Interviewer: The binder covers a face of beta strands, with adjoining loops, on a DUF3168 domain-containing protein.

The target sequence is: MQTDIFLQKALVDEVKDVLKGYTTLNNGEPVKFNVYPQNLPAKKGKNDEDQFPYVLVCLDEEVIQEEEGDNICSIYFLVGLNDKNENRQGHFDVANVLNLISERFLKKRLIADRFRIQLPVSKKFQEDDTWPKFFGGMTTLWAVNKPMIKETEYD

The starting design, a helical minibinder of 72 residues, is: DPMNRRERRIARVIIRELQNTFEEDDIGSIAELLENNRSARRLARFFARIFLGDDEEIVDRFIEKMKAFARQ

Folding the sequences together gives this model.
């Protein structure tokens, strides 16, 4: 398995754990998040309600440093909610979900015992609403080491 | 102006999000959606900014490339 794909799968699992049992701020209701790698699954039907709410975990780029440095992998997180409350305040949960995910990563730092989050973490929110659907995004960077023989020898 | 591999991956993600949000099953209809629906254009620009940053000219150019890509 390619290192970036393994990172993506590990981050999917981490996000699922973070959002297990999530209760919305805007409506006080329990929801089950769908967490998908890269793409929403194919869907046939009148609408996409089964896919919402979701988090996509998207591979972007791997920046290969010169010979001796860590590779840096860029991962995006896209949040989509379907919040039909007429107050049009679904962004509360977009922000909260992104904050919960980033807090987990910044407290834990290492995912799967080998992928270290780097700064910065960038979040972007819509300027307008697309009620009843609400979206947000987060960009993260991860050091994806080759095994460090010297470090292992000194442990 | 053809899209590189990274731009094509980004375009596919954005097109899928638009298809789901506006219930468009045919990828060929996405170009028309972007021409005719302000909410769709604004959402597409939001997603593009996540991937490409906040430079309006870069985002605008990407949206035009994405429309051409969807027509293929």
């Amino acid at each position: 398995m390619q290192t970036d794909i393994f990172l993506q799968k590990a981050l999917v699992d981490e996000v699922k754990d973070v959002l297990k049992g999530y209760t919305t701020l805007n409506n006080g209701e329990p929801v089950k998040f769908n967490v998908y790698p890269q793409n929403l699954p194919a869907k046939k039907g009148k609408n996409d309600e089964d896919q919402f709410p979701y988090v996509l975990v998207c591979l972007d780029e791997e920046v290969i440093q010169e010979e001796e440095g860590d590779n840096i992998c860029s991962i995006y997180f896209l949040v989509g909610l379907n919040d039909k409350n007429e107050n049009r305040q679904g962004h509360f949960d977009v922000a909260n979900v992104l904050n919960l995910i980033s807090e987990r990563f910044l407290k834990k730092r290492l995912i799967a015992d080998r992928f270290r989050i780097q700064l910065p973490v960038s979040k972007k929110f819509q300027e307008d609403d697309t009620w009843p659907k609400f979206f947000g995004g987060m960009t993260t960077l991860w050091a994806v080491n080759k095994p460090m023989i010297k470090e292992t020898e000194y442990d | 102006d053809p899209m590189n591999r990274r731009e094509r991956r980004i375009a596919r993600v954005i097109i899928r999000e638009l298809q789901n949000t506006f219930e468009e099953d045919d990828i060929g209809s996405i170009a028309e959606l972007l021409e005719n629906n302000r909410s769709a254009r604004r959402l597409a620009r939001f997603f593009a900014r996540i991937f490409l940053g906040d430079d309006e000219e870069i985002v605008d150019r990407f949206i035009e490339k994405m429309k051409a890509f969807a027509r293929q």

What kind of evidence are we discussing?

Designer: Both the structures and the changes in binding are computed, not measured. Each variant mutates the binder and is compared with the template, the best design so far.

Interviewer: Loop residue Glu23 grazes target Asn47, while Ile50 in helix 3 rests on target Leu78, Lys124 and Gly137. Does Glu23Asp/Ile50Arg help, hurt or do neither?

Designer: It hurts predicted binding badly, and no reliable pose emerges. Burying a charge beside target Leu78 is a plausible cause, though the two mutations aren't separated.

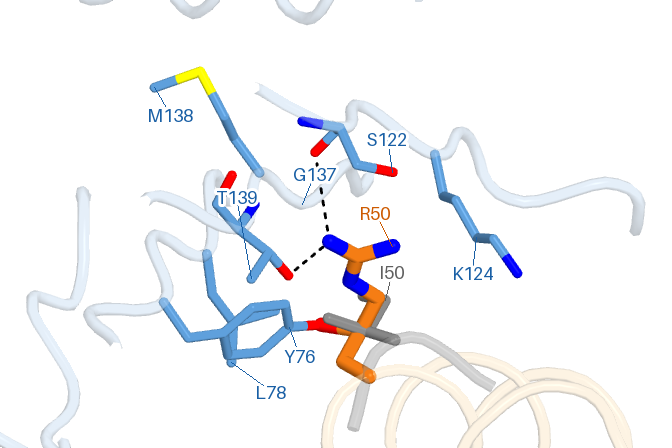
Ile50Arg near target Leu78, Lys124 and Gly137, with the old side chain gray, the new one orange and target residues blue. These views use one predicted model apiece and draw its polar contacts as dashes; some don't hold up in repeat predictions, and the text doesn't count them.

Interviewer: Arg16 in helix 1 hydrogen-bonds to the target backbone at Leu40 and Pro41. Phe47 in helix 3 lies against target Leu78 and Phe135. Does Arg16Ala/Phe47Val raise binding?

Designer: It doesn't; predicted binding is about flat. Ala16 only brushes target Leu40, and Val47 target Leu78. New packing by binder Ile50 and Phe51 may offset the losses.

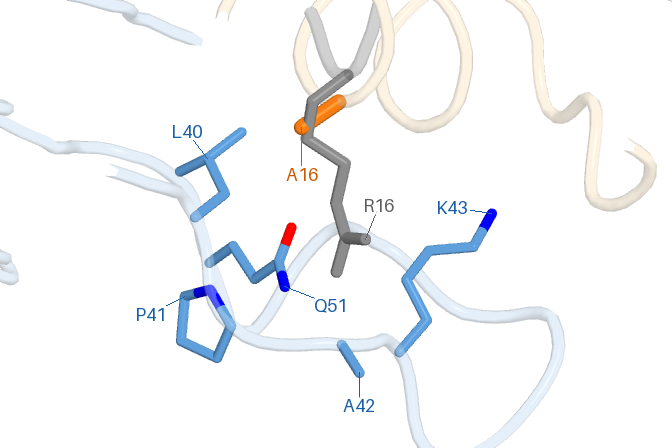
Arg16Ala beside target Leu40 and Pro41.

Interviewer: Phe46 in helix 3 nestles among target Lys124, Phe125, Gln126, Phe135 and Gly136. Does Phe46Arg make a weaker binder?

Designer: Yes, far weaker in the prediction, with no dependable placement. A flexible, charged side chain probably cannot replace a nonpolar ring lying against these strands.

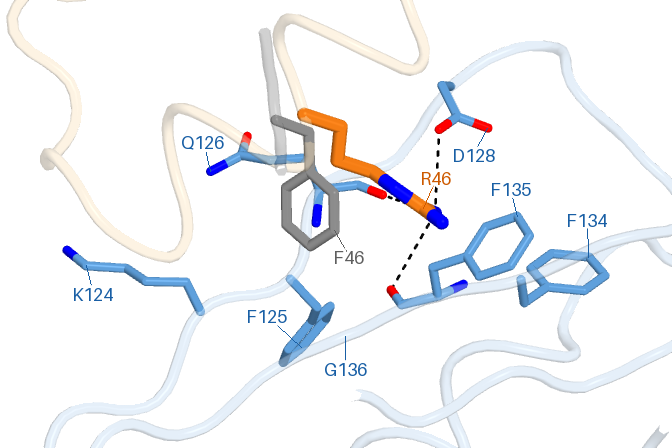
Phe46Arg among target Lys124, Gln126 and Phe135.

Interviewer: Phe51 in helix 3 touches target Tyr76 and Leu78, and its backbone hydrogen-bonds to that tyrosine. Arg16 still holds the target backbone. Is binding impaired by Arg16Ile/Phe51Tyr?

Designer: Yes, the model has it impaired. Ile16 touches target Leu40 without the hydrogen bonds, and Tyr51 keeps the old contacts. The lost bonds or a poorly accommodated hydroxyl could be responsible.

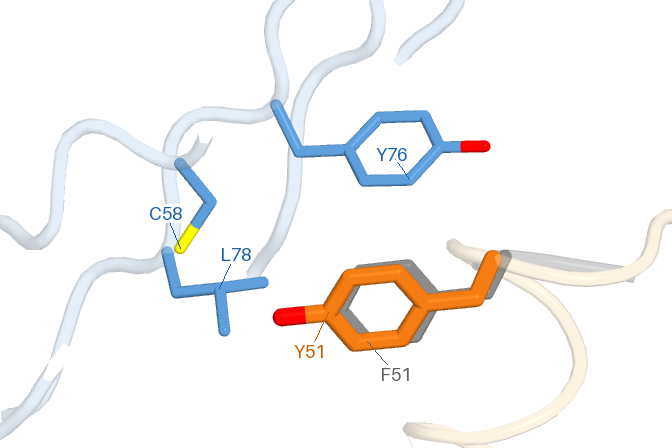
Phe51Tyr beside target Cys58, Tyr76 and Leu78.

Interviewer: Return to Phe46, on the target patch around Gln126 and Phe135. Does Phe46Leu tighten or loosen the complex?

Designer: Neither; the modelled complex is about as tight. Leucine keeps the contacts except target Gly136, and binder Ile50 gains some, suggesting that nonpolar bulk can serve without an aromatic ring.

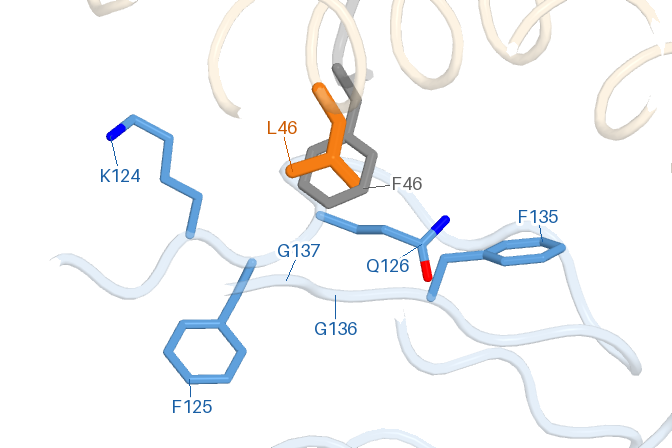
Phe46Leu against target Gln126, Phe135 and Gly136.

Interviewer: Val13 in helix 1 skims target Gln38, Asn39 and Leu78. Imagine changing only Val13Ile. How would affinity compare?

Designer: Predicted affinity is higher. Ile13 also reaches lightly toward target Leu56 and Cys58, so the extra carbon may fill spare space. Binder Arg6 and Arg16 gain packing against target Asp60 and Lys43, respectively. This variant becomes the template.

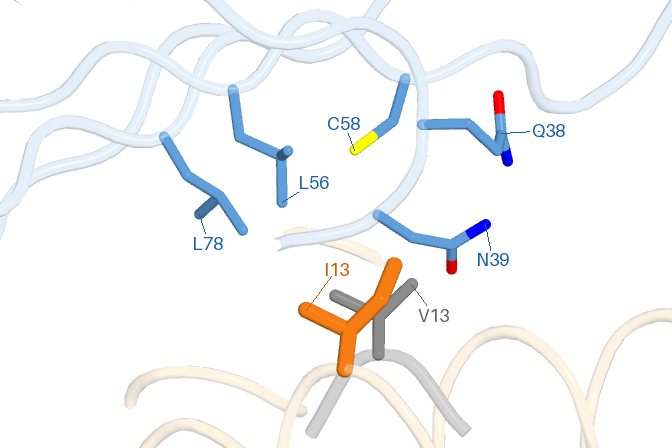
Val13Ile near target Leu56, Cys58 and Leu78.

Interviewer: Ile50 sits against target Leu78, Lys124 and Gly137. How do you rate Ile50Met?

Designer: It hurts in the model. Methionine keeps those partners and adds target Tyr76, while binder Arg6 loses its packing against target Asp60. Perhaps the branched, less flexible isoleucine fits at lower cost.

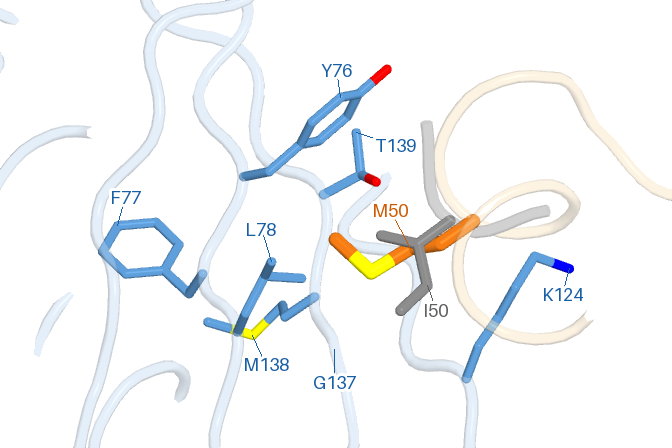
Ile50Met among target Tyr76, Leu78 and Gly137.

Interviewer: Glu17 in helix 1 leans on target Tyr54 and hydrogen-bonds to it. Say whether Glu17Phe raises binding.

Designer: It doesn't; it lowers computed binding. The ring meets target Tyr54, Leu56 and Leu78, but the hydrogen bond goes, as does some packing by binder Arg6 and Arg16. Added nonpolar contact apparently doesn't repay that.

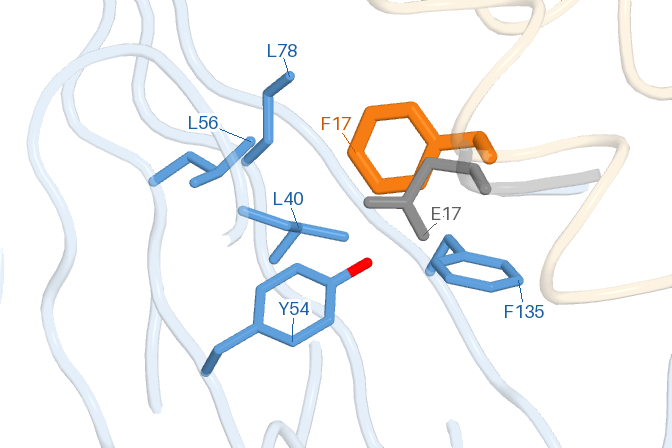
Glu17Phe beside target Tyr54, Leu56 and Leu78.

Interviewer: Phe46 covers the patch around target Phe135, and Phe51 now meets target Cys58, Tyr76 and Leu78. Does Phe46Ser/Phe51Trp weaken the binder?

Designer: Yes, the predicted loss is large, and the pose is uncertain. Serine may leave a gap and tryptophan may crowd its neighbours, but neither can be singled out.

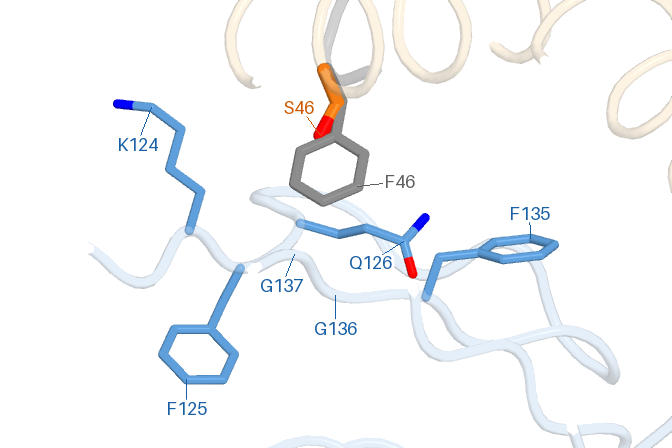
Phe46Ser, laid onto the template's pose, near target Gln126 and Phe135.

Interviewer: Loop residue Glu24 only grazes target Lys43. Is binding impaired by Glu24Val?

Designer: Yes, predicted binding drops. Val24 finds no steady partner, and binder Arg6 loses packing against target Asp60. Valine may suit this exposed loop poorly.

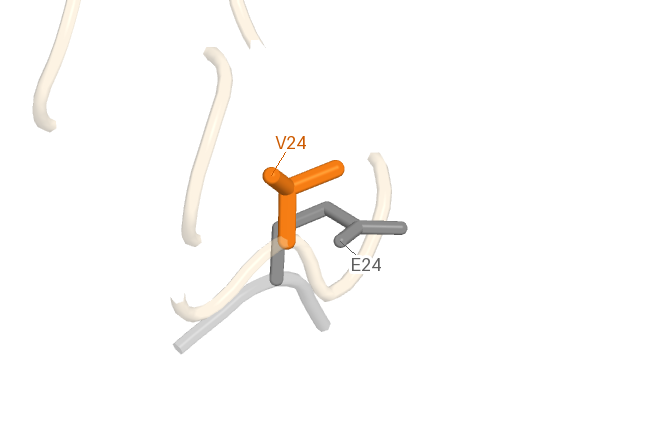
Glu24Val, with no target residue close enough to draw.

Interviewer: Leu43 in helix 3 touches target Thr130 and Phe135. Does Leu43Phe tighten or loosen the complex?

Designer: Neither, by the computation. The ring keeps both partners, and binder Asn20 gains a hydrogen bond to target Lys43. There seems to be room for bulk but little reward, and the template keeps leucine.

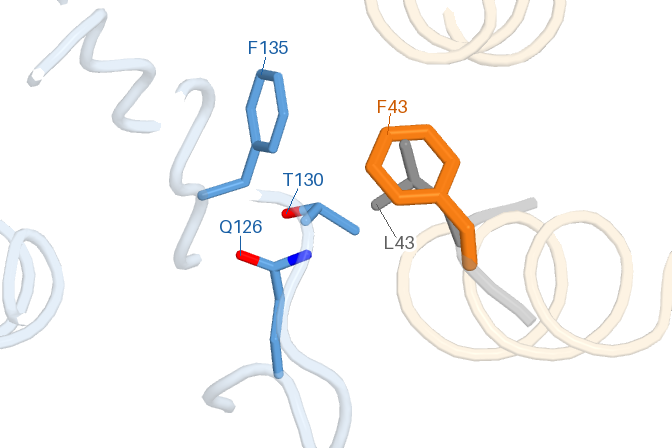
Leu43Phe beside target Thr130 and Phe135.

Interviewer: Imagine Phe46Asn alone, replacing the ring that spans target Lys124 to Gln126, Phe135 and Gly136. How would affinity compare?

Designer: Expected affinity is far lower, with no trustworthy pose. Asparagine is roughly the size of the tolerated leucine, which points to polarity as the problem.

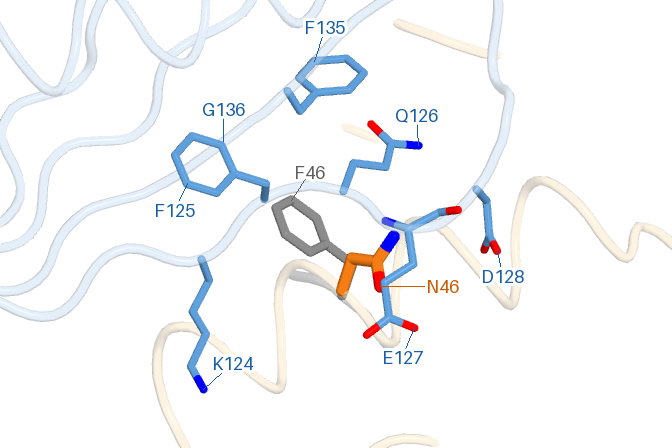
Phe46Asn among target Lys124, Gln126 and Phe135.

Interviewer: Ile50 has target Lys124 as a neighbour, along with Leu78 and Gly137. Is Ile50Glu helpful, harmful or neutral?

Designer: Very harmful in the model, which cannot place the binder reliably. Stripping water from a carboxylate probably costs more than the nearby lysine could return.

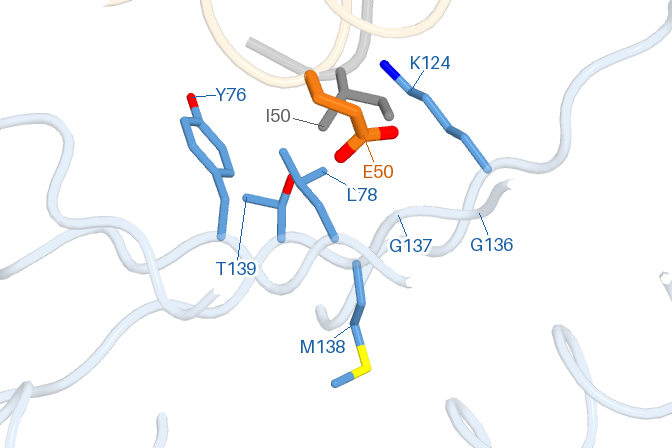
Ile50Glu near target Leu78, Lys124 and Gly137.

Interviewer: Phe46 lies along the strands carrying target Lys124 and Phe135. Does adding a hydroxyl, Phe46Tyr, raise binding?

Designer: No, predicted binding falls. Tyr46 hydrogen-bonds to the target backbone at Lys124 and Gly137, but no longer packs against target Phe135. Even with bonding partners, a polar group seems less welcome here than plain hydrocarbon.

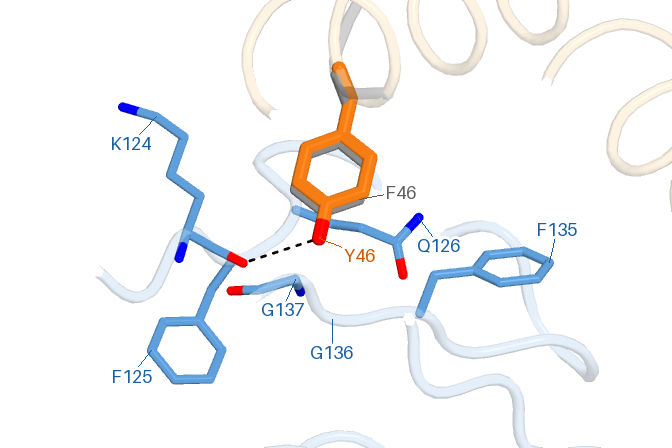
Phe46Tyr beside target Lys124, Phe135 and Gly137.

Interviewer: Arg42 in helix 3 forms salt bridges with target Glu127 and Asp128. Does Arg42Asn make a weaker binder?

Designer: No, a stronger one in the prediction. A hydrogen bond to target Asp128 replaces the bridges. Exposed salt bridges often contribute little, though the contacts don't explain the gain. Asn42 joins Ile13 in the template.

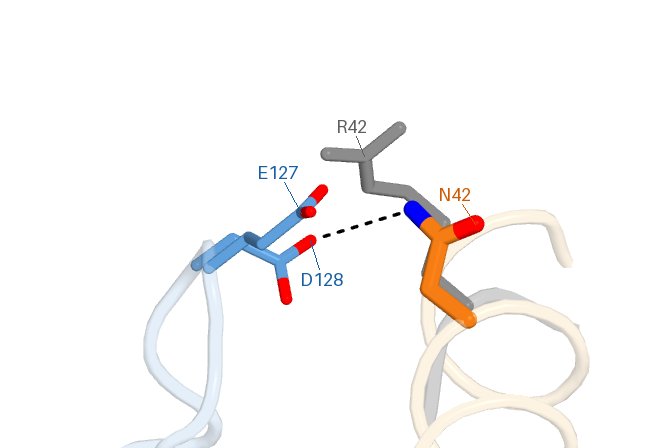
Arg42Asn beside target Glu127 and Asp128.

Interviewer: Glu24 still just reaches target Lys43. Does reversing its charge with Glu24Lys impair binding?

Designer: Yes, modelled binding suffers. Lys24 makes no lasting contact, binder Arg16 shifts partners, and binder Thr21 loses its packing against target Lys133. Since valine also hurts, the glutamate may supply a useful attraction to target Lys43.

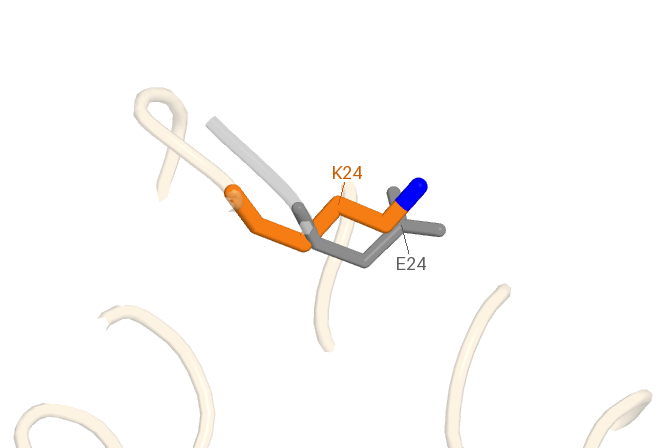
Glu24Lys, with no target residue within drawing range.

Interviewer: Arg49 in helix 3 rests against target Lys124. Does Arg49Val tighten or loosen the complex?

Designer: It loosens the modelled complex greatly. Valine still touches that lysine, so the contacts offer no explanation. Its poorer fit in helices, or the loss of positive charge near target Glu127, might matter.

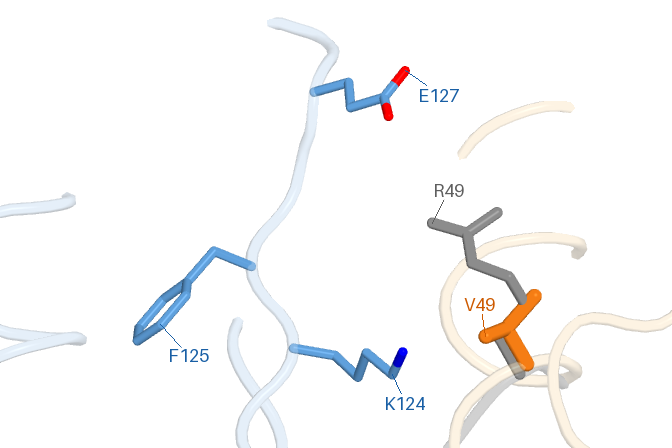
Arg49Val near target Lys124, Phe125 and Glu127.

Interviewer: Asn20 in helix 1 touches target Phe52, and Asn42 hydrogen-bonds to target Asp128. Imagine Asn20Ala/Asn42Glu. How would affinity compare?

Designer: Predicted affinity is higher, and both mutations enter the template. Ala20 lightly touches target Leu40, Gln51, Phe52 and Lys133, while Glu42 lies against target Asp128 despite their like charges. Binder Ile13 and Glu17 gain packing as Arg16 loses contacts. Helix 1 may be settling differently, but neither mutation can take the credit alone.

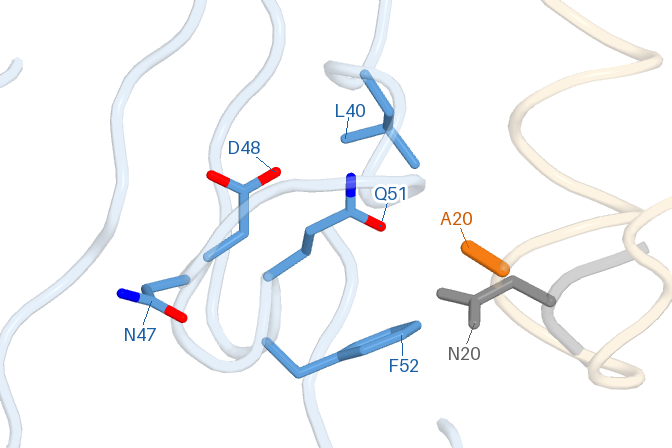
Asn20Ala near target Leu40, Gln51 and Phe52.

Interviewer: Phe47 bridges target Leu78 and Phe135. How do you rate Phe47Met?

Designer: It hurts predicted binding severely. Methionine merely brushes target Leu78, so lost ring packing is a possible cause. Yet valine is tolerated alongside Arg16Ala in the starting design, so the ring's importance may depend on the surrounding sequence.

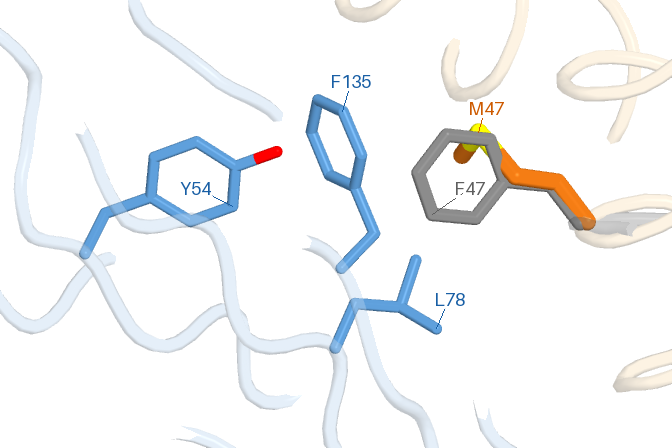
Phe47Met among target Tyr54, Leu78 and Phe135.

Interviewer: Which design comes out best overall?

Designer: The one carrying Val13Ile/Asn20Ala/Arg42Glu. Its predicted binding is far better than the starting design's, and its interface is modelled with confidence.

Its sequence is: DPMNRRERRIARIIIRELQATFEEDDIGSIAELLENNRSARELARFFARIFLGDDEEIVDRFIEKMKAFARQ

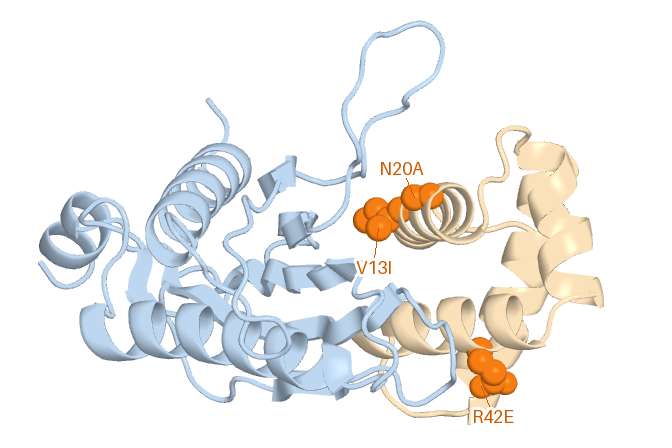
The whole final complex, with the target pale blue, the binder pale orange and the Val13Ile/Asn20Ala/Arg42Glu side chains as orange spheres.

Interviewer: So what does this target want from a binder?

Designer: The predictions favor a nonpolar face on helix 3, where Leu43, Phe46, Phe47, Ile50 and Phe51 cover the strands around target Tyr76, Leu78 and Phe135. Binder positions 43 and 46 accept leucine or phenylalanine, position 50 prefers isoleucine, and phenylalanine is the safest choice at 47 and 51.

On helix 1, they favor Ile13 near target Cys58 and Glu17 bonded to target Tyr54. Binder Ala20 and Glu42 are supported only as a pair. Around the edge, binder Arg6, Arg38 and Asp54 form salt bridges with target Asp60, Asp128 and Lys124, respectively, although no variant tests them.

The predictions argue against polar or charged side chains at binder position 46, charge at 50, and replacing Glu24 or Arg49 just because their contacts look sparse. Nor do extra contacts guarantee better computed binding, as Glu17Phe and Ile50Met show.